Target, chaperone protein DnaJ (possibly a single domain of it): MSDHYTTLGLNSSATLADVKKAFRQQASLWHPDKNAAPEAAARFRALQQAYEVLTDNDQRQAYDENRRRNLLDDPQATASEIWQHYFERVLDPSSRSAT

Starting antibody Fv, heavy and light variable domains: VH: QVQLVESGGGLVKPGGSLRLSCVSSGFDTKFFDMSWVRQAPGGGLEWVANIDDDGSDKYYVDSVKGRFTSSRDNTKNSLFLQLNSLRAEDTGIYYCTRILGSIDNWGQGTLVTVSS VL: DVVLTQSPLSLPVILGQPASISCRSSQSLVDDDGDNLLNWFQQRPGQSPRRLIYKASKRDSGVPERFSGSGSGTDFTLEISRVEAEDVGIYYCMQDLQLPWTFGQGTKVEIK

The two are predicted to dock like this:
Amino acid sequence: MSDHYTTLGLNSSATLADVKKAFRQQASLWHPDKNAAPEAAARFRALQQAYEVLTDNDQRQAYDENRRRNLLDDPQATASEIWQHYFERVLDPSSRSAT
Amino acid sequence: QVQLVESGGGLVKPGGSLRLSCVSSGFDTKFFDMSWVRQAPGGGLEWVANIDDDGSDKYYVDSVKGRFTSSRDNTKNSLFLQLNSLRAEDTGIYYCTRILGSIDNWGQGTLVTVSS
Amino acid sequence: DVVLTQSPLSLPVILGQPASISCRSSQSLVDDDGDNLLNWFQQRPGQSPRRLIYKASKRDSGVPERFSGSGSGTDFTLEISRVEAEDVGIYYCMQDLQLPWTFGQGTKVEIK
């Protein structure tokens, strides 16, 4: 199952403006009115679902809380996420230039 | 099938007001930025306004700022343009448009005539 | 404001012959991704505009292959390879790189 942030090409720190911008870009690429690929309708529906949740304050809060609980209920996955974020933020040369 | 249907145009004297409506079908407006474009009697096209998908950001061409206000009600798939302090140069056909990357769909237009 | 200048403003054509319309921009229309944000619309008599071309050269869904767009930076061209009777109307270029979005003056295409 795809995560709503991954569906939009975002991380969980994305702002509302980031979500809107990502949706506009992805919708332009995948809308079935403009894209004849057989998977376009399904990808566009996934984009719509992600957008609905992440642009509604209450729905996003509930989604993020449930997502956080899933990480806490899986200590191995939680540890991997923490190490991956640390590596990306601190040790990746492109990440250091961004901070 | 995507449709946009404008209404509310008419004949009005300078200084008057009109409220234009646009009812959409065939798509859910809450996923789209929308725009208004007008066409002068000589055929020229002028972008008038943009309004983002939830209505929080609005942009206007300078000639209408302070006089025109766009709004939307996504529960009714509706877009509105309030035209105040109308001038002769506002005369034209007003089109409601959908934005998908760029303007992709236009309504049939509604005629606004501002004349003494 | 970005000014778009179309030429010719009137284009009489013969059925089955090619036609070409120019659009010149007062500023480059290249965005940060390298795309040229220039669109072409067709307005048939008594109808509202219809998008033909976006990003200078990309044909919109359902647009016949006889329509093609080309150009970059400030100079753009719409070509009709073999004009058909249904191609009569007014053609507009439009830039959406920056607000205010602006249109060319239009080119009226009519059969001789």

The site on DnaJ comprised helical residues K20, F23, R24, Q25, A27, S28, F44, Q48, Y51 and E52, together with loop residues H31, D33 and K34. Antibody positions were numbered sequentially along each chain. Every structure and binding effect here was computed, not measured.

At the start, heavy D33 paired with target R24, and heavy D52, D53 and D54 with target K20. Heavy F31 rested against the helices, while heavy D104 and light D60 paired with target K34 in the loop. Each design was built on, and compared with, the best so far, called the template.

Design 1 checked heavy G101→S in silico; it looked like a downgrade. Glycine and serine alike only grazed target S28, so the contacts did not explain the loss. The starting antibody remained the template.

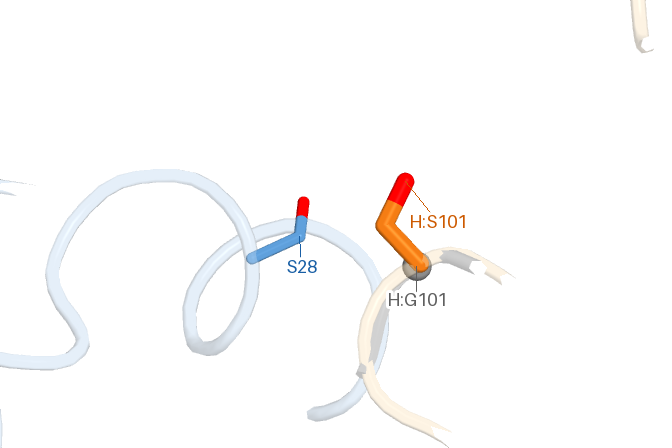
Heavy G101→S beside target S28, with the old side chain in gray, the new one in orange and target residues in blue. Throughout, dashed lines are the polar contacts of just the one model drawn; only those that persist from model to model count as bonds in the text.

Design 2 combined heavy F32→Y, heavy G101→S and light L99→F, and recognition of DnaJ was predicted to improve. In CDR-H1, heavy Y32 kept the ring packing against target H31 and added a hydrogen bond to it. Heavy S101 still just brushed target S28, and light 99 made no lasting contact as either residue. Elsewhere, light D33 gained a hydrogen bond to target Q25. The tyrosine was a plausible contributor, but this design could not separate the changes. All three entered the template.

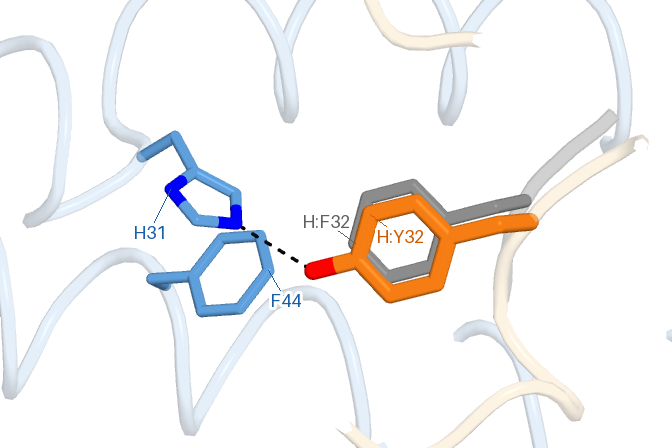
Heavy F32→Y with target H31 and F44.

Design 3 took a look at heavy F31→M, which severely impaired predicted binding. The phenylalanine had packed against target F23, Q48, Y51 and E52; with methionine, the antibody could not be placed reliably. A flexible chain was probably a poor substitute for a rigid, flat ring on this partly aromatic surface.

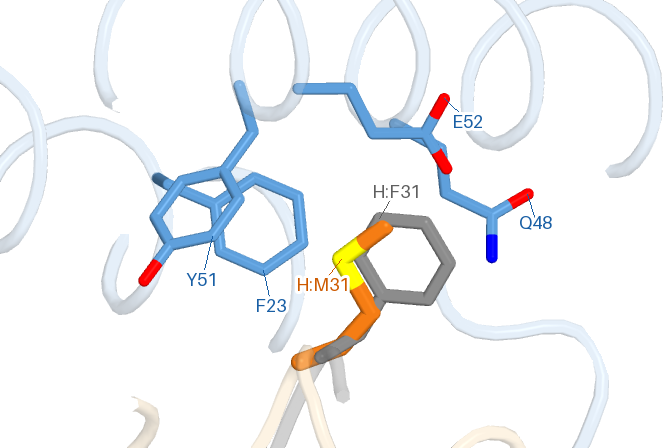
Heavy F31→M with target F23, Q48, Y51 and E52.

For design 4, the computed guess was that heavy F31→Y weakened binding. The ring still lay against target F23, Q48 and Y51, but a hydrogen bond replaced the packing on target E52. Heavy L100 also came away from target S28, and light S61 from target K34. Accommodating the hydroxyl may have shifted the fit. Phenylalanine stayed.

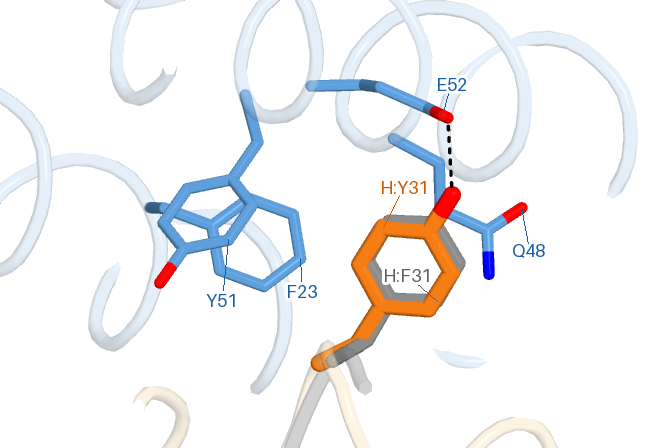
Heavy F31→Y with target F23, Q48, Y51 and E52.

Design 5, light L97→K, came out of the calculation looking like a wash. Neither side chain at this CDR-L3 position engaged DnaJ consistently. A few contacts elsewhere lapsed, including the hydrogen bond from light D33 to target Q25, at no evident cost. The change was not kept.

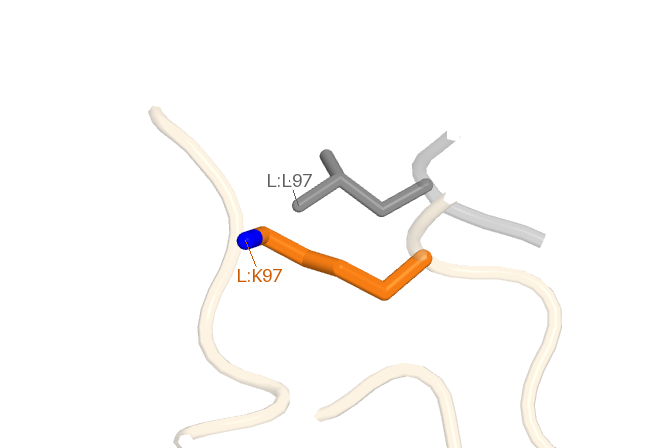
Light L97→K, with no target residue near enough to draw.

With heavy D33→W, heavy R98→N and light D33→Y in design 6, recognition was expected to deteriorate sharply. The original residues had formed salt bridges with target R24, D33 and K21, respectively, and light D33 had also bonded to target Q25. No trustworthy pose emerged for the variant. Lost charge pairing and added bulk were both possible causes, and no single change could be blamed.

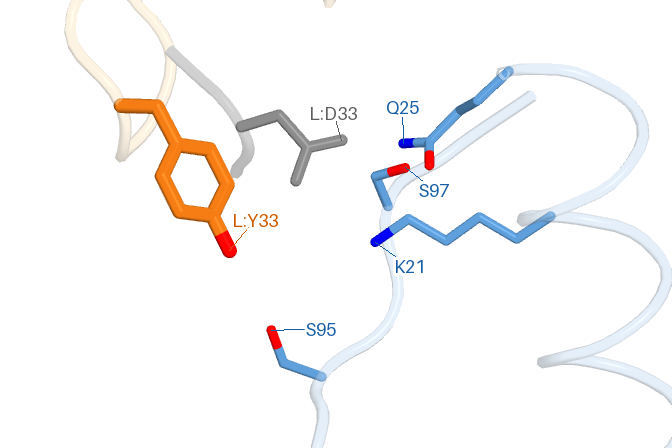
Light D33→Y, laid onto the template's pose, with target K21, Q25, S95 and S97.

Design 7 examined heavy D33→S, light S61→R and light L97→P, which together impaired modelled binding. Heavy S33 lost the aspartate's salt bridge to target R24. Light S61 had bonded to the backbone of target D33 and packed on target K34; arginine instead bonded to the backbone of target P32 and packed on target D33. Light 97 remained out of contact. Heavy S101 gained a hydrogen bond to target S28, but heavy D104 drew near the like-charged target D33. Poorer charge matching may have outweighed the new bonds, and the set was dropped.

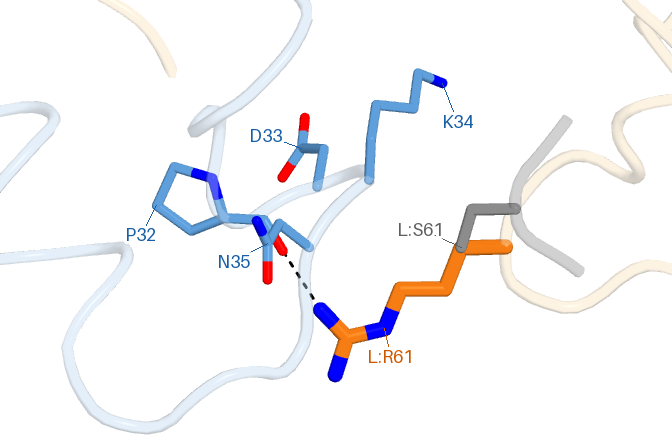
Light S61→R with target P32, D33, K34 and N35.

In design 8, the prediction was that light Y54→R weakened binding. This framework tyrosine had only skimmed target S28. Arginine found no stable partner, and light S61 lost its bond to the backbone of target D33. Extra positive charge near target K34 may have been unwelcome, so tyrosine stayed.

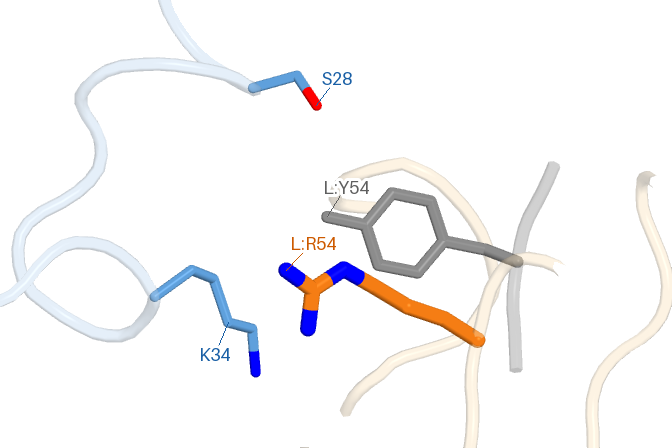
Light Y54→R with target S28 and K34.

Design 9 checked heavy R98→L in silico; it looked like a major downgrade. The CDR-H3 arginine had paired with target D33, despite lying near the like-charged target K34. Leucine made no persistent contact. Heavy Y32 also lost its hold on target H31, and heavy D54 its salt bridge to target K20, suggesting that the arginine helped position the wider interface. It was retained.

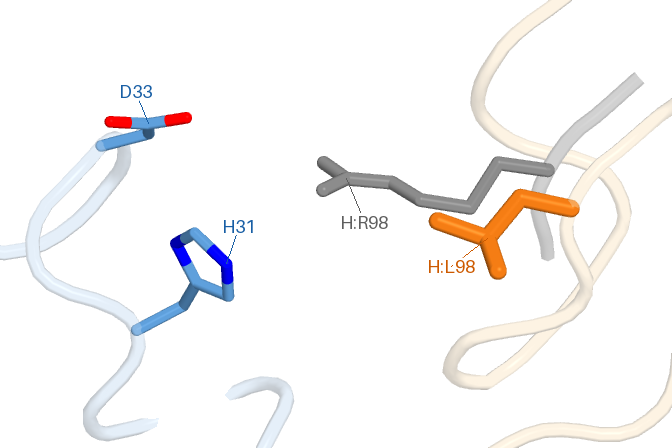
Heavy R98→L with target H31 and D33.

Once heavy Y32→R, S56→P and S101→R were made in design 10, predicted recognition deteriorated greatly. The tyrosine had bonded to and packed on target H31, while heavy S56 and S101 had lightly touched target K20 and S28. The variant gave no dependable pose. Added arginines may have suited this basic surface poorly, and proline could have strained CDR-H2, but the effects were inseparable.

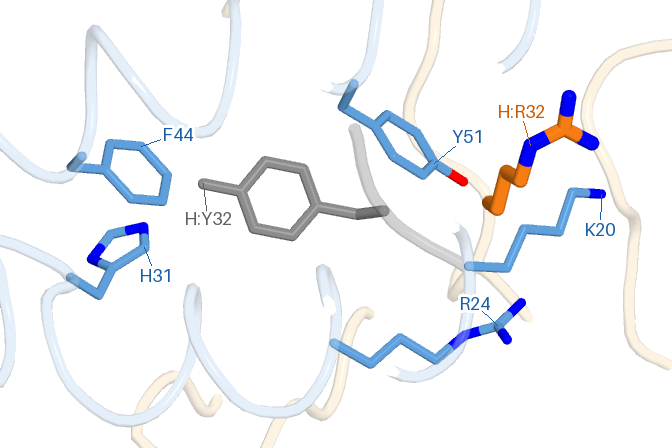
Heavy Y32→R, laid onto the template's pose, with target K20, R24, H31, F44 and Y51.

Design 11 took a look at heavy D53→T, which improved predicted binding. In the template, this CDR-H2 aspartate no longer had its starting salt bridge to target K20. It packed on and hydrogen-bonded to target Y51, and threonine did the same. Some contacts elsewhere disappeared, including the salt bridge from heavy R98 to target D33, so the contacts alone did not explain the gain. A neutral side chain may have been easier to bury here. Threonine entered the template.

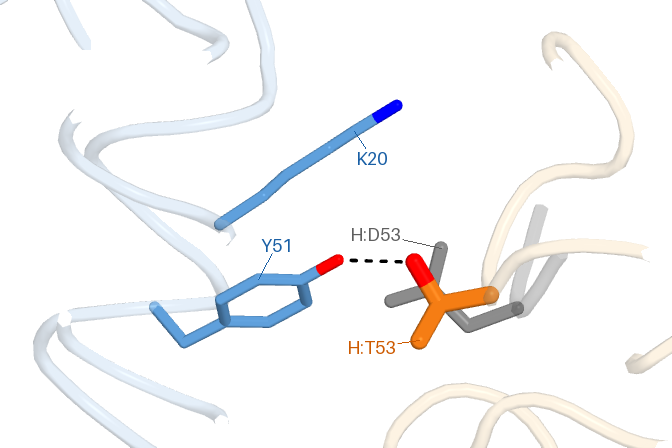
Heavy D53→T with target K20 and Y51.

For design 12, the computed guess was that heavy T53→M strengthened binding. Methionine gave up the hydrogen bond to target Y51 but packed against target K20, F23, R24 and Y51. Its longer, nonpolar chain likely filled the space between the aromatic rings and the hydrocarbon stems of the basic residues. This became the template.

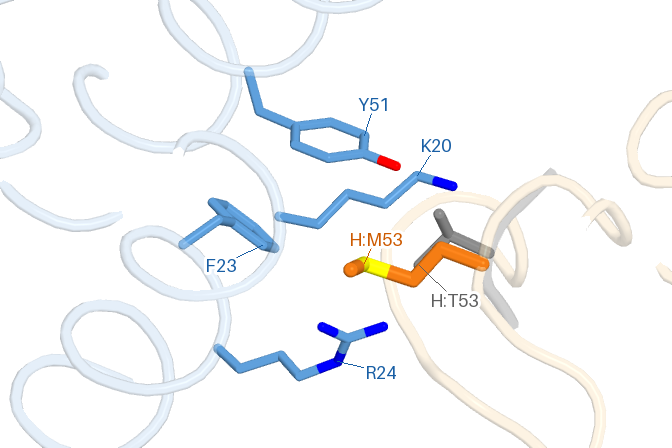
Heavy T53→M with target K20, F23, R24 and Y51.

Design 13 put the reversion heavy Y32→F through the calculation; it looked like a large downgrade. Packing on target H31 survived, but the hydrogen bond did not, and heavy R98 regaining its salt bridge to target D33 failed to compensate. Since only the hydroxyl was removed, this supported the tyrosine's part in design 2. It stayed.

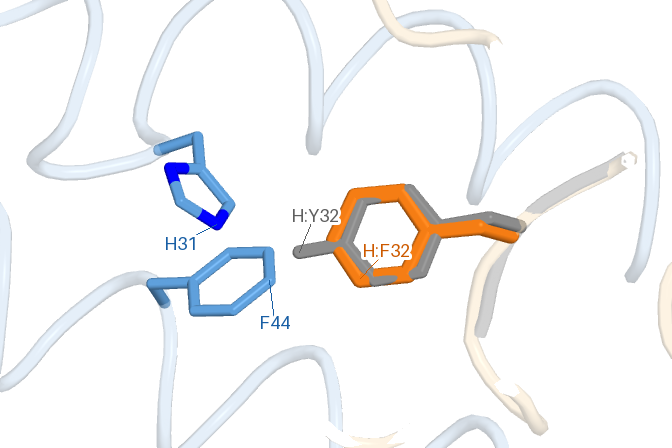
Heavy Y32→F with target H31 and F44.

With heavy Y32→H, heavy D104→K and light D33→N in design 14, recognition was expected to deteriorate steeply. Histidine scarcely reached target H31, which tyrosine had gripped. Heavy K104 forfeited the salt bridge to target K34 and merely brushed target D33, while light N33 lost a faint contact with target Q25. New contacts from heavy S101 and light Y54 to target K34 did not make up the difference. The shorter ring and the reversed charge were both suspects, and nothing was kept.

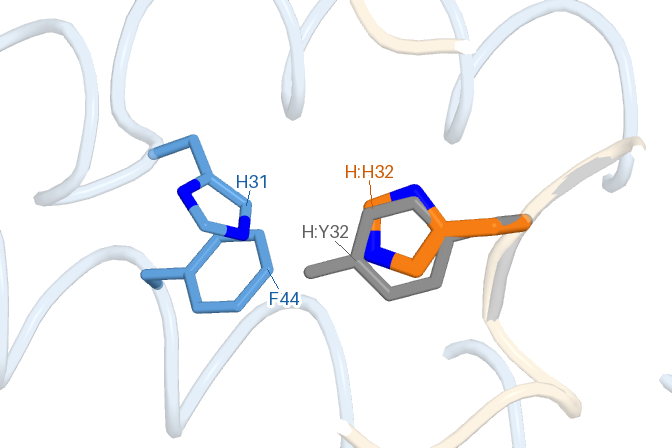
Heavy Y32→H with target H31 and F44.

Design 15 examined heavy Y32→D, which badly impaired modelled binding. Aspartate kept neither the packing nor the hydrogen bond with target H31. CDR-H3 contacts shifted too: heavy L100 left target S28 and H31, while heavy I103 packed on target H31 and the heavy S102 backbone bonded to target K34. A polar tip without the ring's reach was apparently insufficient, so the template stood.

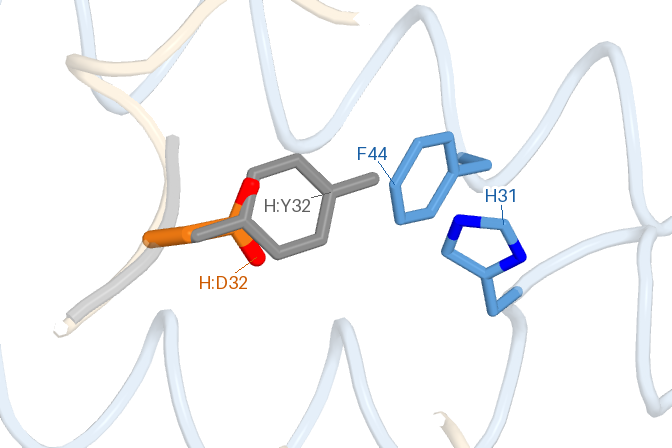
Heavy Y32→D with target H31 and F44.

The best overall was design 12, carrying heavy F32→Y, D53→M and G101→S, plus light L99→F. Its interface was modelled with confidence, and its predicted binding was far better than at the start.

Final sequence: VH: QVQLVESGGGLVKPGGSLRLSCVSSGFDTKFYDMSWVRQAPGGGLEWVANIDMDGSDKYYVDSVKGRFTSSRDNTKNSLFLQLNSLRAEDTGIYYCTRILSSIDNWGQGTLVTVSS VL: DVVLTQSPLSLPVILGQPASISCRSSQSLVDDDGDNLLNWFQQRPGQSPRRLIYKASKRDSGVPERFSGSGSGTDFTLEISRVEAEDVGIYYCMQDLQFPWTFGQGTKVEIK

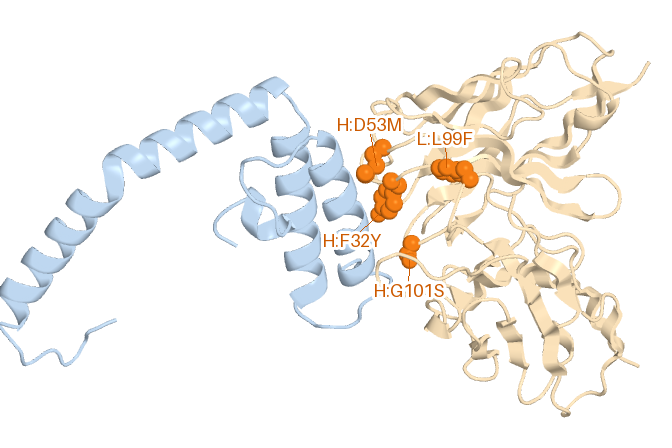
The final complex, with DnaJ in pale blue, the antibody in pale orange and side chains that differ from the start as orange spheres.

The predictions favored phenylalanine at heavy 31 against target F23, Q48, Y51 and E52; tyrosine at heavy 32, offering both ring and hydroxyl to target H31; and a long, nonpolar methionine at heavy 53 among target K20, F23, R24 and Y51. They also favored keeping heavy R98, perhaps as structural support, since its salt bridge came and went.

Around these, the preferred design set heavy D52 and D54 against target K20, heavy D33 against target R24, heavy D104 and light D60 against target K34, and heavy K30 against target E52, with heavy L100 packing on target S28, H31 and K34. None of these residues was changed alone, and neither heavy S101 nor light F99 showed a benefit of its own. The predictions argued against adding a hydroxyl or removing the ring at heavy 31, losing either at heavy 32, placing arginine at light 54 and, more tentatively, stripping away the acids that faced DnaJ's basic residues.